# Substitutions in a nanobody modelled against a CBS domain-containing protein

The target was a CBS domain-containing protein from Halobacteriaceae.

Target sequence: MPPLVEDLMADDPIAIGVDASVRDAGTRLYEAAVGSLIVTSEKDVPVGIVTSTDVFRVMAETDASLSEISVSEYMSRPLLTVEADAPIRRAVRRMNEEEVEQLAIVEDYDVIGVLSRGDVIDAYEDLIKAAHVAERQPES

Starting nanobody (the binder), numbered sequentially rather than by an antibody scheme: EVQLVESGGGQVETGGSLRLSCQASGSIYSIDSMAWFRQRPGKEREFVATIYIYGGSATYGSSVKGRFTISRDNAKSTVYLQMNSLKPEDTAVYYCYANALRRSSWGQGTQVTVSS

Here is the predicted structure of the unmutated complex.
């Protein structure tokens, strides 16, 4: 059975508004213990992704207060997506074709998760390890 | 999940040097950056330095720029913080941080004490 995007994705993504500050984003990332937030416009329309790495870049690129800088200035856009019931190979292909390292995962027009290339690699590494353990002979 | 183990803390005299290490294990391919933060006595946790795992570019907080260097060894899944020209105000618990889309992780912290 080939794995689907929904089998590997991080579900229940956390959102932040497009007008929120980088300080708000940093606080939300910390409080939720996540590495990314879905950026939404008014009425919860998803428009981008902001990460802890984006926050660190802001800290490096300016001495300005993080509360004075909008997440919209540093977020990744446009928001690229893949369907939750797509096979993993399709998600990887889309990341390659669009030259992105992450995708938002959608089901019925709702963003329900996020997936990175690294998540896929970690998952297959774990599957390879599990297969090797299962193949060991008792007498070995 | 990602587990982080810091080491290299300790006591040193003003003007001295220390090198901190932070080794990551678990879901290491999902990590896109690692960072050091510190918490000085009676103060809030503050940003020290960060490095992208796959681009290698590094950035520093203003209080440590020019004195501290962050670096990485991806083969060992380890990030280092070289701290030179240490001052008493660098006394703090230093925390390693790893960022991934799915989850961010903090280490337990390592104490650095700079004596006068």
């Amino acid at each position: 059975m080939p794995p689907l995007v929904e089998d590997l994705m991080a579900d229940d993504p956390i959102a932040i508004g497009v007008d929120a500050s980088v300080r708000d984003a940093g606080t939300r990332l910390y409080e939720a213990a996540v590495g990314s937030l879905i950026v939404t416009s008014e009425k919860d329309v998803p428009v981008g992704i902001v990460t802890s790495t984006d926050v660190f870049r802001v800290m490096a690129e300016t001495d300005a207060s993080l509360s004075e800088i909008s997440v919209s200035e540093y977020m990744s856009r446009p928001l690229l997506t893949v369907e939750a019931d797509a096979p993993i190979r399709r998600a990887v292909r889309r990341m390659n074709e669009e030259e992105v390292e992450q995708l938002a995962i959608v089901e019925d027009y709702d963003v329900i998760g996020v997936l990175s290339r690294g998540d896929v690699i970690d998952a297959y590494e774990d599957l390879i390890k599990a297969a090797h353990v299962a193949e060991r002979q008792p007498e070995s | 999940e990602v587990q982080l183990v810091e080491s290299g803390g300790g006591q040193v005299e003003t003007g001295g040097s220390l090198r901190l290490s932070c080794q990551a294990s678990g879901s290491i391919y999902s990590i896109d950056s690692m960072a050091w933060f510190r918490q000085r006595p009676g103060k809030e946790r503050e940003f020290v330095a960060t490095i992208y795992i796959y681009g290698g570019s590094a950035t520093y907080g203003s209080s440590v720029k020019g004195r501290f260097t962050i670096s990485r060894d991806n083969a060992k899944s380890t990030v280092y913080l070289q701290m030179n020209s240490l001052k008493p105000e660098d006394t703090a618990v230093y925390y390693c941080y790893a960022n991934a889309l799915r989850r961010s992780s903090w280490g337990q912290g390592t104490q650095v004490t700079v004596s006068s």

All structures and effects on binding were computational predictions, and none was measured.

## Round 1: S27N

Variant S27N had a lower predicted affinity than the starting design. Binder S27, in CDR1, had rested against D122 on a target helix. With asparagine there, the complex could not be modelled reliably, so the contacts did not reveal why this modest enlargement was unfavorable. The starting design remained the running best.

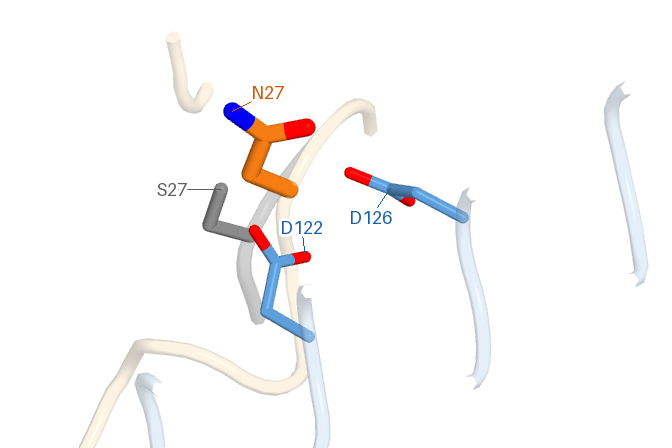
Binder S27N beside target D122 and D126, with the old side chain gray, the new one orange and target residues blue, as in all close-ups. Dashes in these pictures mark polar contacts in a single prediction; the description keeps to bonds found in a majority of the models.

## Round 2: S104Q

S104Q, when placed in the running best, strongly favored binding in the prediction. Binder S104, in CDR3, had formed a backbone-to-backbone hydrogen bond with target A33. Glutamine hydrogen-bonded to the backbone of target L29 and V34 and to target S52, while lying against target A33 and V34. Its longer side chain probably let the amide reach polar groups inaccessible to serine. Elsewhere, binder S30 gained a hydrogen bond to target D119, and binder A35 and T50 lost contact with target F56. S104Q was carried forward.

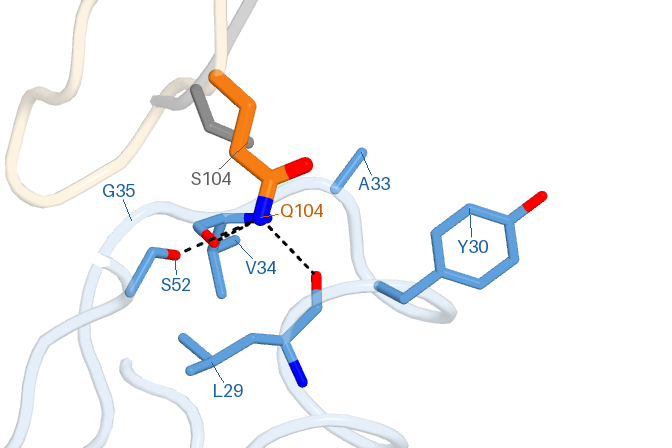
Binder S104Q with target L29, Y30, A33, V34, G35 and S52.

## Round 3: Y29L

With Y29L in the binder, the complex was predicted to be far less stable. Binder Y29, in CDR1, had lain along target helix residues G118, I121, D122 and E125, with its backbone hydrogen-bonded to D122. The variant yielded no dependable binding arrangement. Leucine is hydrophobic but shorter and branched, and presumably could not cover the helix as the flat ring had. The substitution was discarded.

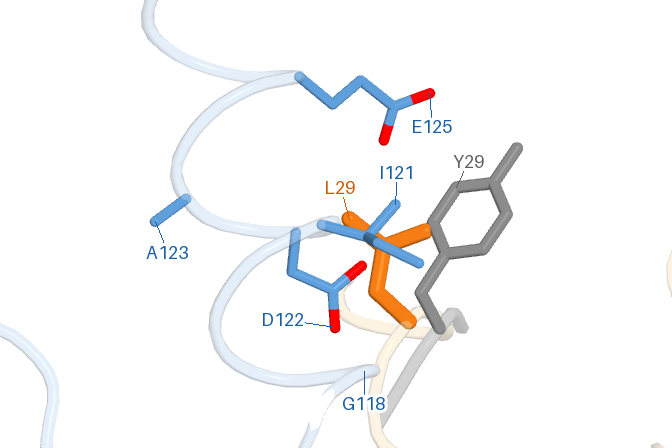
Binder Y29L, laid onto the earlier design's pose, with target G118, I121, D122, A123 and E125.

## Round 4: Y52R/N99G/A100G/Q104G

Variant Y52R/N99G/A100G/Q104G behaved as a severely compromised binder in the model. In CDR2, binder Y52 had contacted target T53 and R57 and hydrogen-bonded to target D54. In CDR3, binder N99 and A100 had bonded to the backbone of target G35, and binder Q104 had made the contacts described in round 2.

The variant could not be placed with confidence. The glycines removed bonding side chains and may have loosened CDR3, while arginine may have been repelled by target R57. No single substitution could be held responsible, and none was kept.

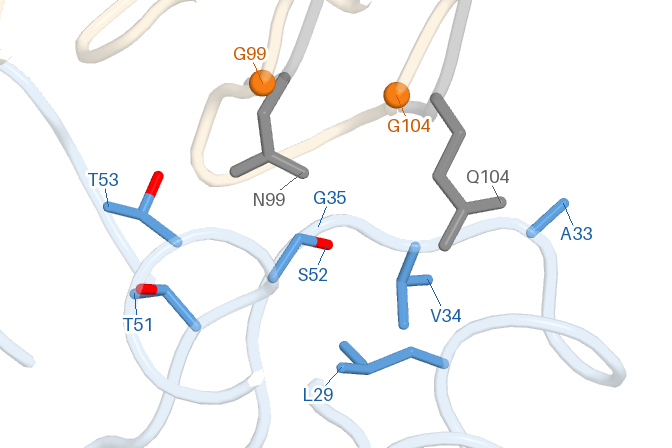
Binder Q104G and N99G with target L29, A33, V34, G35, T51, S52 and T53.

## Round 5: L101G

The binder carrying L101G was predicted to underperform the running best by a wide margin. Binder L101, in CDR3, had nestled against target S36, I49, Q102, V114 and S116, mostly strand residues, while its backbone hydrogen-bonded to S36. The glycine variant had no well-defined position on the target. Removing the side chain probably left this patch unfilled and made the bonded backbone more mobile. L101 was retained.

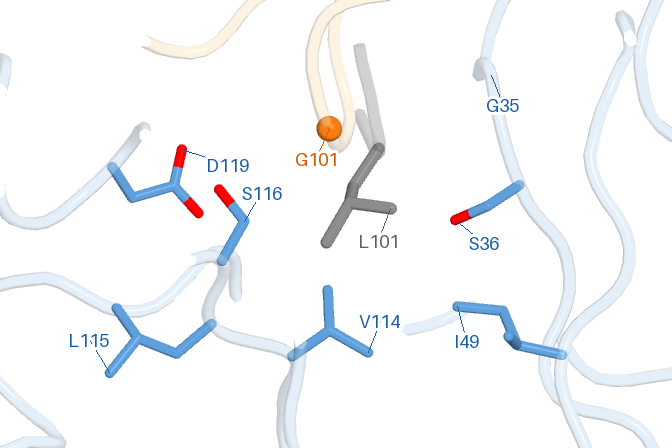
Binder L101G, laid onto the earlier design's pose, with target G35, S36, I49, V114, L115, S116 and D119.

## Round 6: Y52F

For variant Y52F, computed affinity decreased relative to the running best. Phenylalanine preserved the contacts of binder Y52 with target T53 and R57 but lost the hydrogen bond to target D54. Because the residues differ only by a hydroxyl, that bond probably helped an aromatic ring suit this polar stretch of the target. The substitution was not adopted.

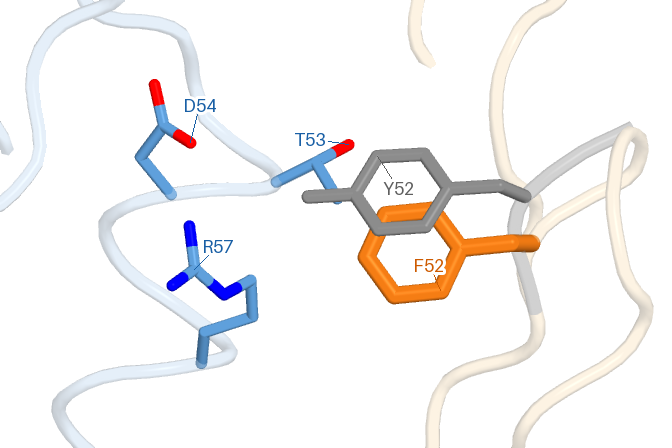
Binder Y52F with target T53, D54 and R57.

## Round 7: S33L

Introducing S33L into the running best shifted predicted binding very unfavorably. Binder S33, in CDR1, had sat against the helical target residue T53 and hydrogen-bonded to it. No reliable complex emerged with leucine, whose side chain cannot form that bond and was probably too bulky for so close an approach. Serine was kept.

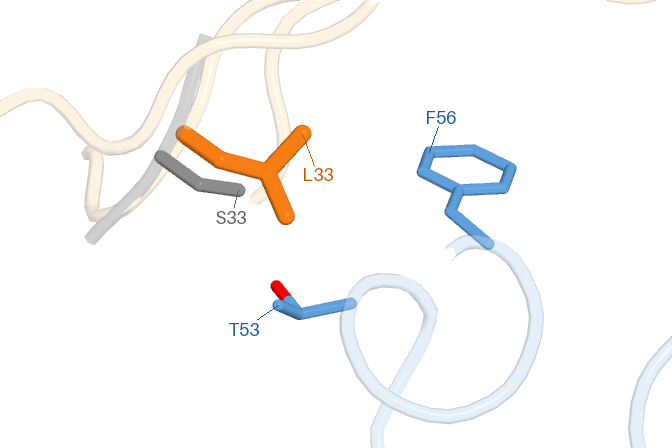
Binder S33L with target T53 and F56.

## Round 8: T50A

Once the binder acquired T50A, the complex was expected to be more stable. Binder position 50, in CDR2, only grazed target T53 as either threonine or alanine. Nearby, binder Y52 gained a hydrogen bond to the backbone of target D54, while binder A100 lost its backbone bond to target G35. The smaller residue may have let CDR2 settle more closely, although its own contacts did not account for the gain. T50A joined the running best.

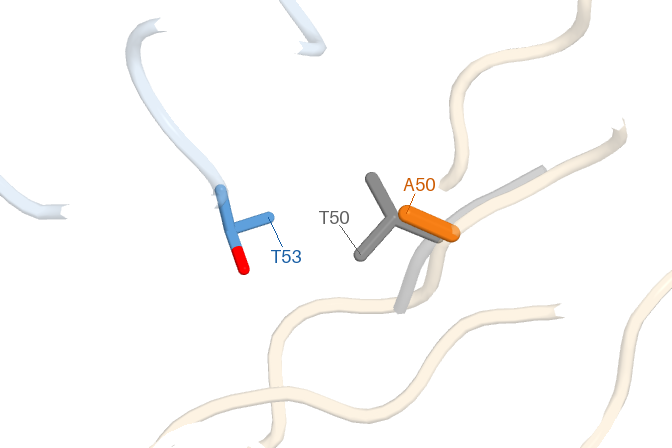
Binder T50A with target T53.

## Round 9: T59P

Variant T59P was modelled as a poorer binder than the running best. Binder T59, in CDR2, had touched target R57 and hydrogen-bonded to target E61. Proline instead made nonpolar contact with target F56 and A60. Binder F47, N99 and Q104 gained contacts, but binder Y52 lost its hydrogen bonds to target D54. In this tyrosine-containing CDR2, the new contacts apparently did not repay the lost polar interactions. The running best was unchanged.

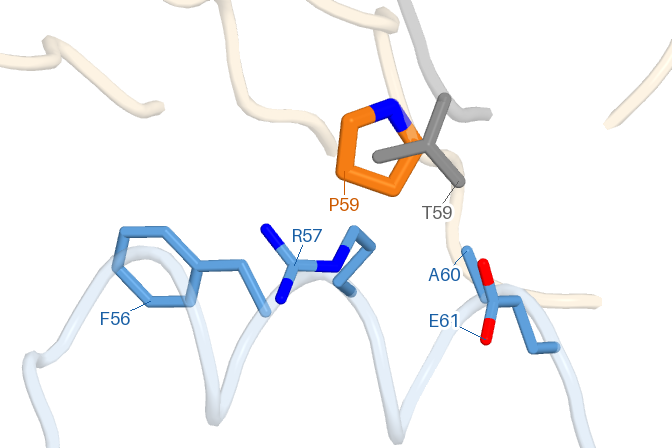
Binder T59P with target F56, R57, A60 and E61.

## Round 10: A100S

The binder carrying A100S was predicted to outperform the running best. Both alanine and serine at this CDR3 position merely brushed target G35 and S36. Binder R102 gained a hydrogen bond to the backbone of target M9, whereas binder L101 lost a backbone bond to target G35 and binder Q104 lost its nonpolar contact with target V34. A small rearrangement of the loop was plausible, but these offsetting changes gave no clear explanation. A100S was carried forward.

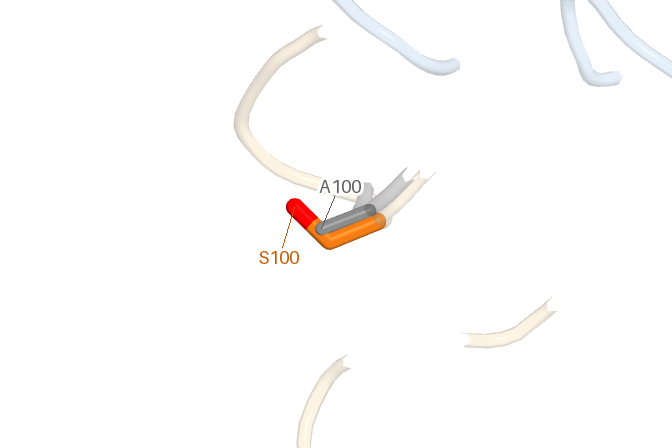
Binder A100S, with no target residue close enough to be drawn.

## Round 11: Y29L

Variant Y29L, now made in the design containing T50A/A100S/S104Q, had a much lower predicted affinity than the running best. Binder Y29 had still covered target G118, I121, D122 and E125, and leucine again left the binding arrangement uncertain. The intervening gains evidently did not compensate for losing the ring, and tyrosine was retained.

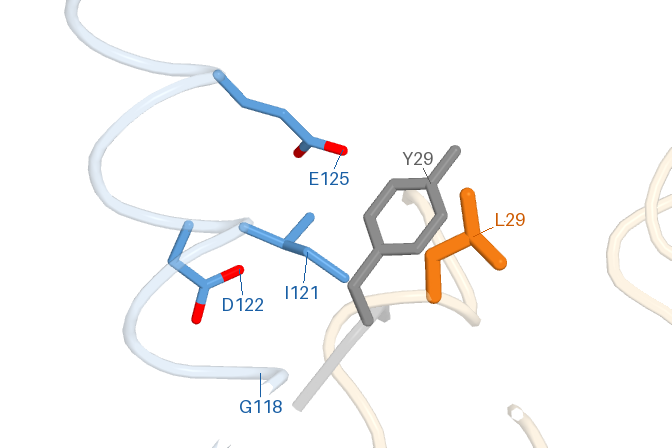
Binder Y29L with target G118, I121, D122 and E125.

## Round 12: I28P/Y29I/N99R/S100E

I28P/Y29I/N99R/S100E, when placed in the running best, sharply weakened predicted binding. Binder I28 and S100 had been marginal to the interface, whereas binder Y29 had covered the target helix around D122 and binder N99 had bonded to the backbone of target G35. The variant gave no trustworthy complex. Loss of the ring was consistent with rounds 3 and 11, but proline in CDR1 and larger, charged residues in CDR3 could also have contributed. The set was discarded.

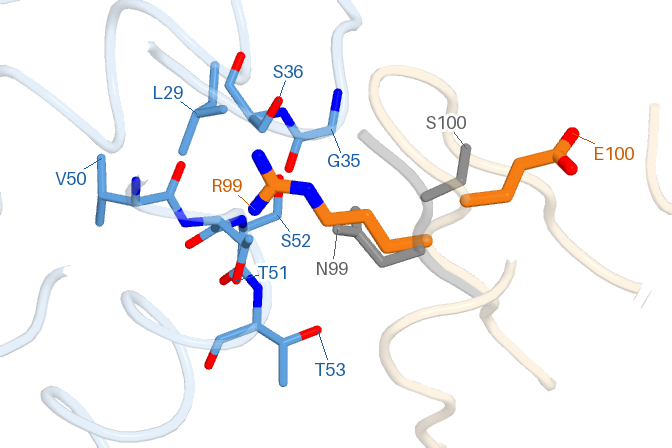
Binder N99R and S100E, laid onto the earlier design's pose, with target L29, G35, S36, V50, T51, S52 and T53.

## Round 13: S27K/Y52L/S57M/T59P

With S27K/Y52L/S57M/T59P in the binder, the complex was predicted to be more stable. Binder K27 kept the contact with target D122 and added a salt bridge to target D126. Binder L52 gave up the tyrosine's hydrogen bonds but lay against target T53, F56 and R57. Binder position 57, previously without a steady contact, reached target R57, A60 and E61 as methionine. Binder P59 moved from target R57 to F56, M59 and A60. Elsewhere, binder D32 gained a hydrogen bond to target T53.

CDR2 thus traded polar bonds for broader nonpolar contact with the helix. Proline, unfavorable alone in round 9, may have been acceptable once there were no Y52 bonds to disturb. The individual contributions were not separated, and the whole set entered the running best.

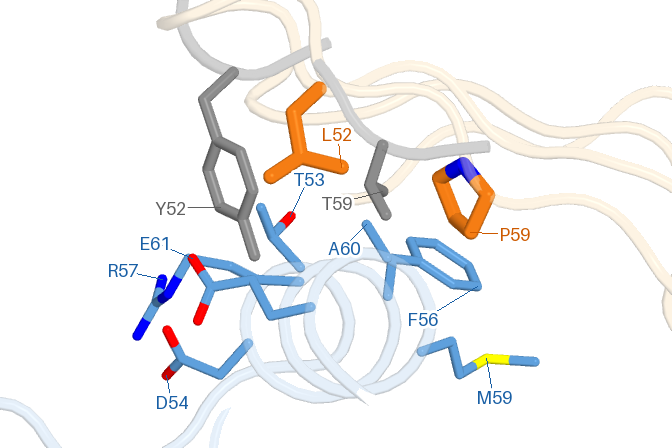
Binder Y52L and T59P with target T53, D54, F56, R57, M59, A60 and E61.

## Round 14: I28V/S30A/L101I/R103N

Variant I28V/S30A/L101I/R103N behaved as a weaker binder in the prediction. Binder V28 preserved a backbone bond to target D122, and binder position 103 remained peripheral. Binder A30 touched target G118 but lacked the serine's side-chain hydrogen bonds to target D119 and D122. Binder I101 lost contact with target L115 and the backbone-to-backbone bond with target S36.

Binder R102 exchanged its bond to target M9 for a salt bridge with target D119, and binder Q104 lost bonds to target A33 and S52. The missing hydroxyl and the altered branching at binder position 101 were plausible causes, but neither was tested alone. The set was not kept.

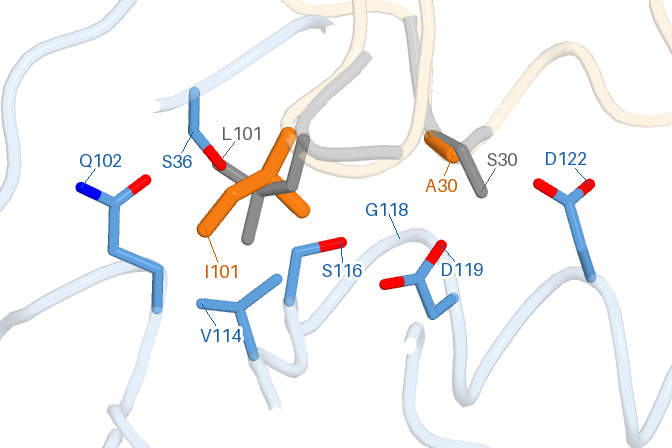
Binder L101I and S30A with target S36, Q102, V114, S116, G118, D119 and D122.

## Round 15: K27P

The binder carrying K27P roughly matched the running best in predicted binding. Proline maintained contact with target D122 but could not form the salt bridge to target D126. That bridge therefore seemed to contribute little, as is common for exposed charge pairs, unless proline's rigidity offset its loss. Binder K27 stayed in place.

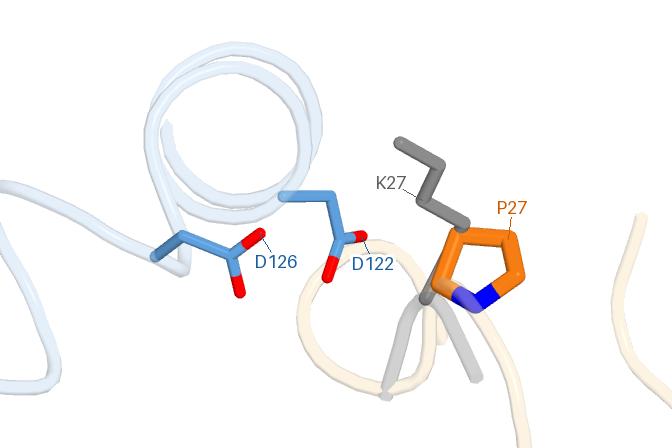
Binder K27P with target D122 and D126.

## Round 16: L52M

For variant L52M, computed affinity was about equal to that of the running best. Methionine touched target T53, F56 and R57 as leucine had, although binder M57 lost contact with target A60. Either aliphatic side chain appeared able to cover this part of the helix. Binder L52 was retained.

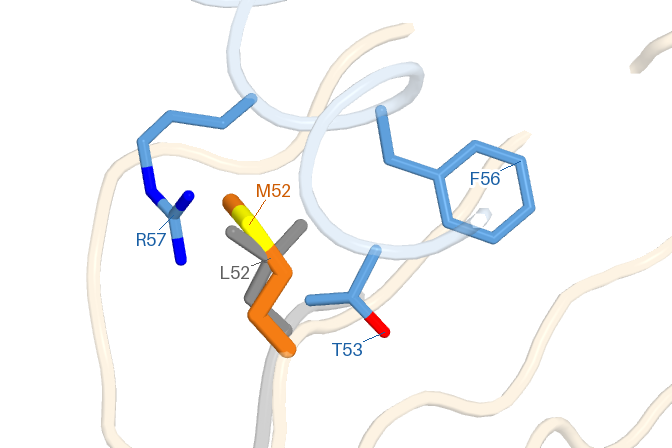
Binder L52M with target T53, F56 and R57.

## Round 17: M57A

M57A, when introduced into the running best, left predicted binding essentially where it was. Binder M57 had extended over target R57, A60 and E61, whereas alanine only skimmed A60. The methionine's contacts therefore appeared dispensable, perhaps because ordering a flexible side chain cost about as much as they returned. The running best was unchanged.

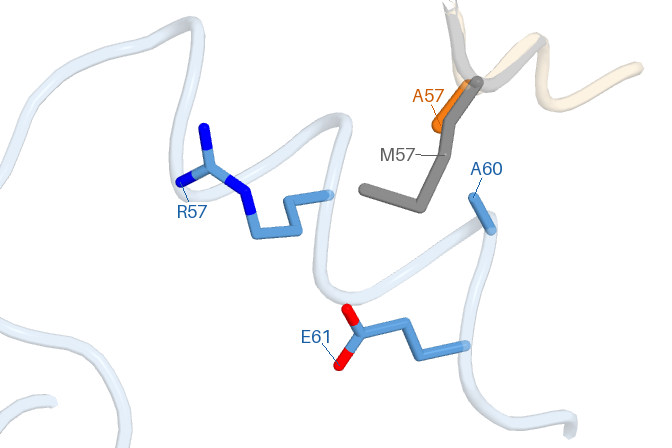
Binder M57A with target R57, A60 and E61.

## The overall best design

The best design arose in round 13 and carried S27K/T50A/Y52L/S57M/T59P/A100S/S104Q. Its interface was modelled with confidence, and it was predicted to bind far better than the starting nanobody.

Final sequence: EVQLVESGGGQVETGGSLRLSCQASGKIYSIDSMAWFRQRPGKEREFVAAILIYGGMAPYGSSVKGRFTISRDNAKSTVYLQMNSLKPEDTAVYYCYANSLRRQSWGQGTQVTVSS

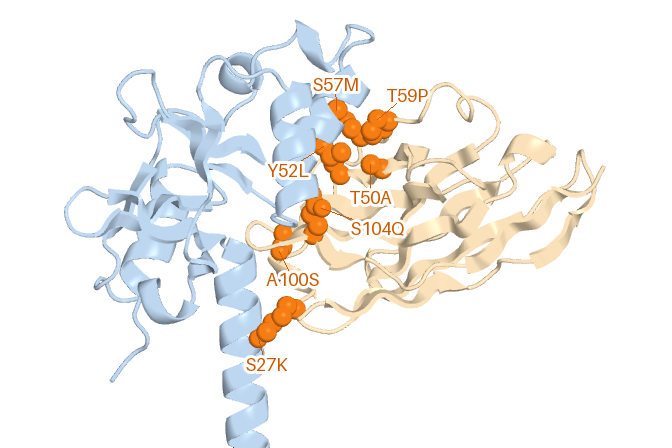
The whole final complex, with the target pale blue, the binder pale orange and side chains that differ from the start shown as orange spheres.

## What the predictions favored

Against the target helix containing D122, the predictions favored the aromatic binder Y29, probably supported by the hydroxyl of binder S30. In CDR3, they favored binder L101 filling the patch around target S36, V114 and S116, and binder Q104 reaching the backbone of target L29 and V34. Q104 was the only single substitution to give a large predicted gain. Binder N99 added hydrogen bonds to target G35 and S52, although it was never varied alone.

Around target T53 and F56, the models favored a small polar residue at binder position 33, alanine over threonine at 50, and a nonpolar surface that included binder F37, F47, L52 or M52, and P59. Serine was preferred to alanine at binder position 100 for unclear reasons. Binder position 27 accepted lysine or proline, and position 57 methionine or alanine, so their extra contacts were a poor guide to predicted affinity.

The changes to avoid in the binder were aliphatic replacements for Y29, leucine at 33, glycine at 101 and asparagine at 27. CDR2 depended on context: with tyrosine at 52, the predictions disfavored removing its hydroxyl or adding P59 alone, whereas they favored a combination that included both L52 and P59.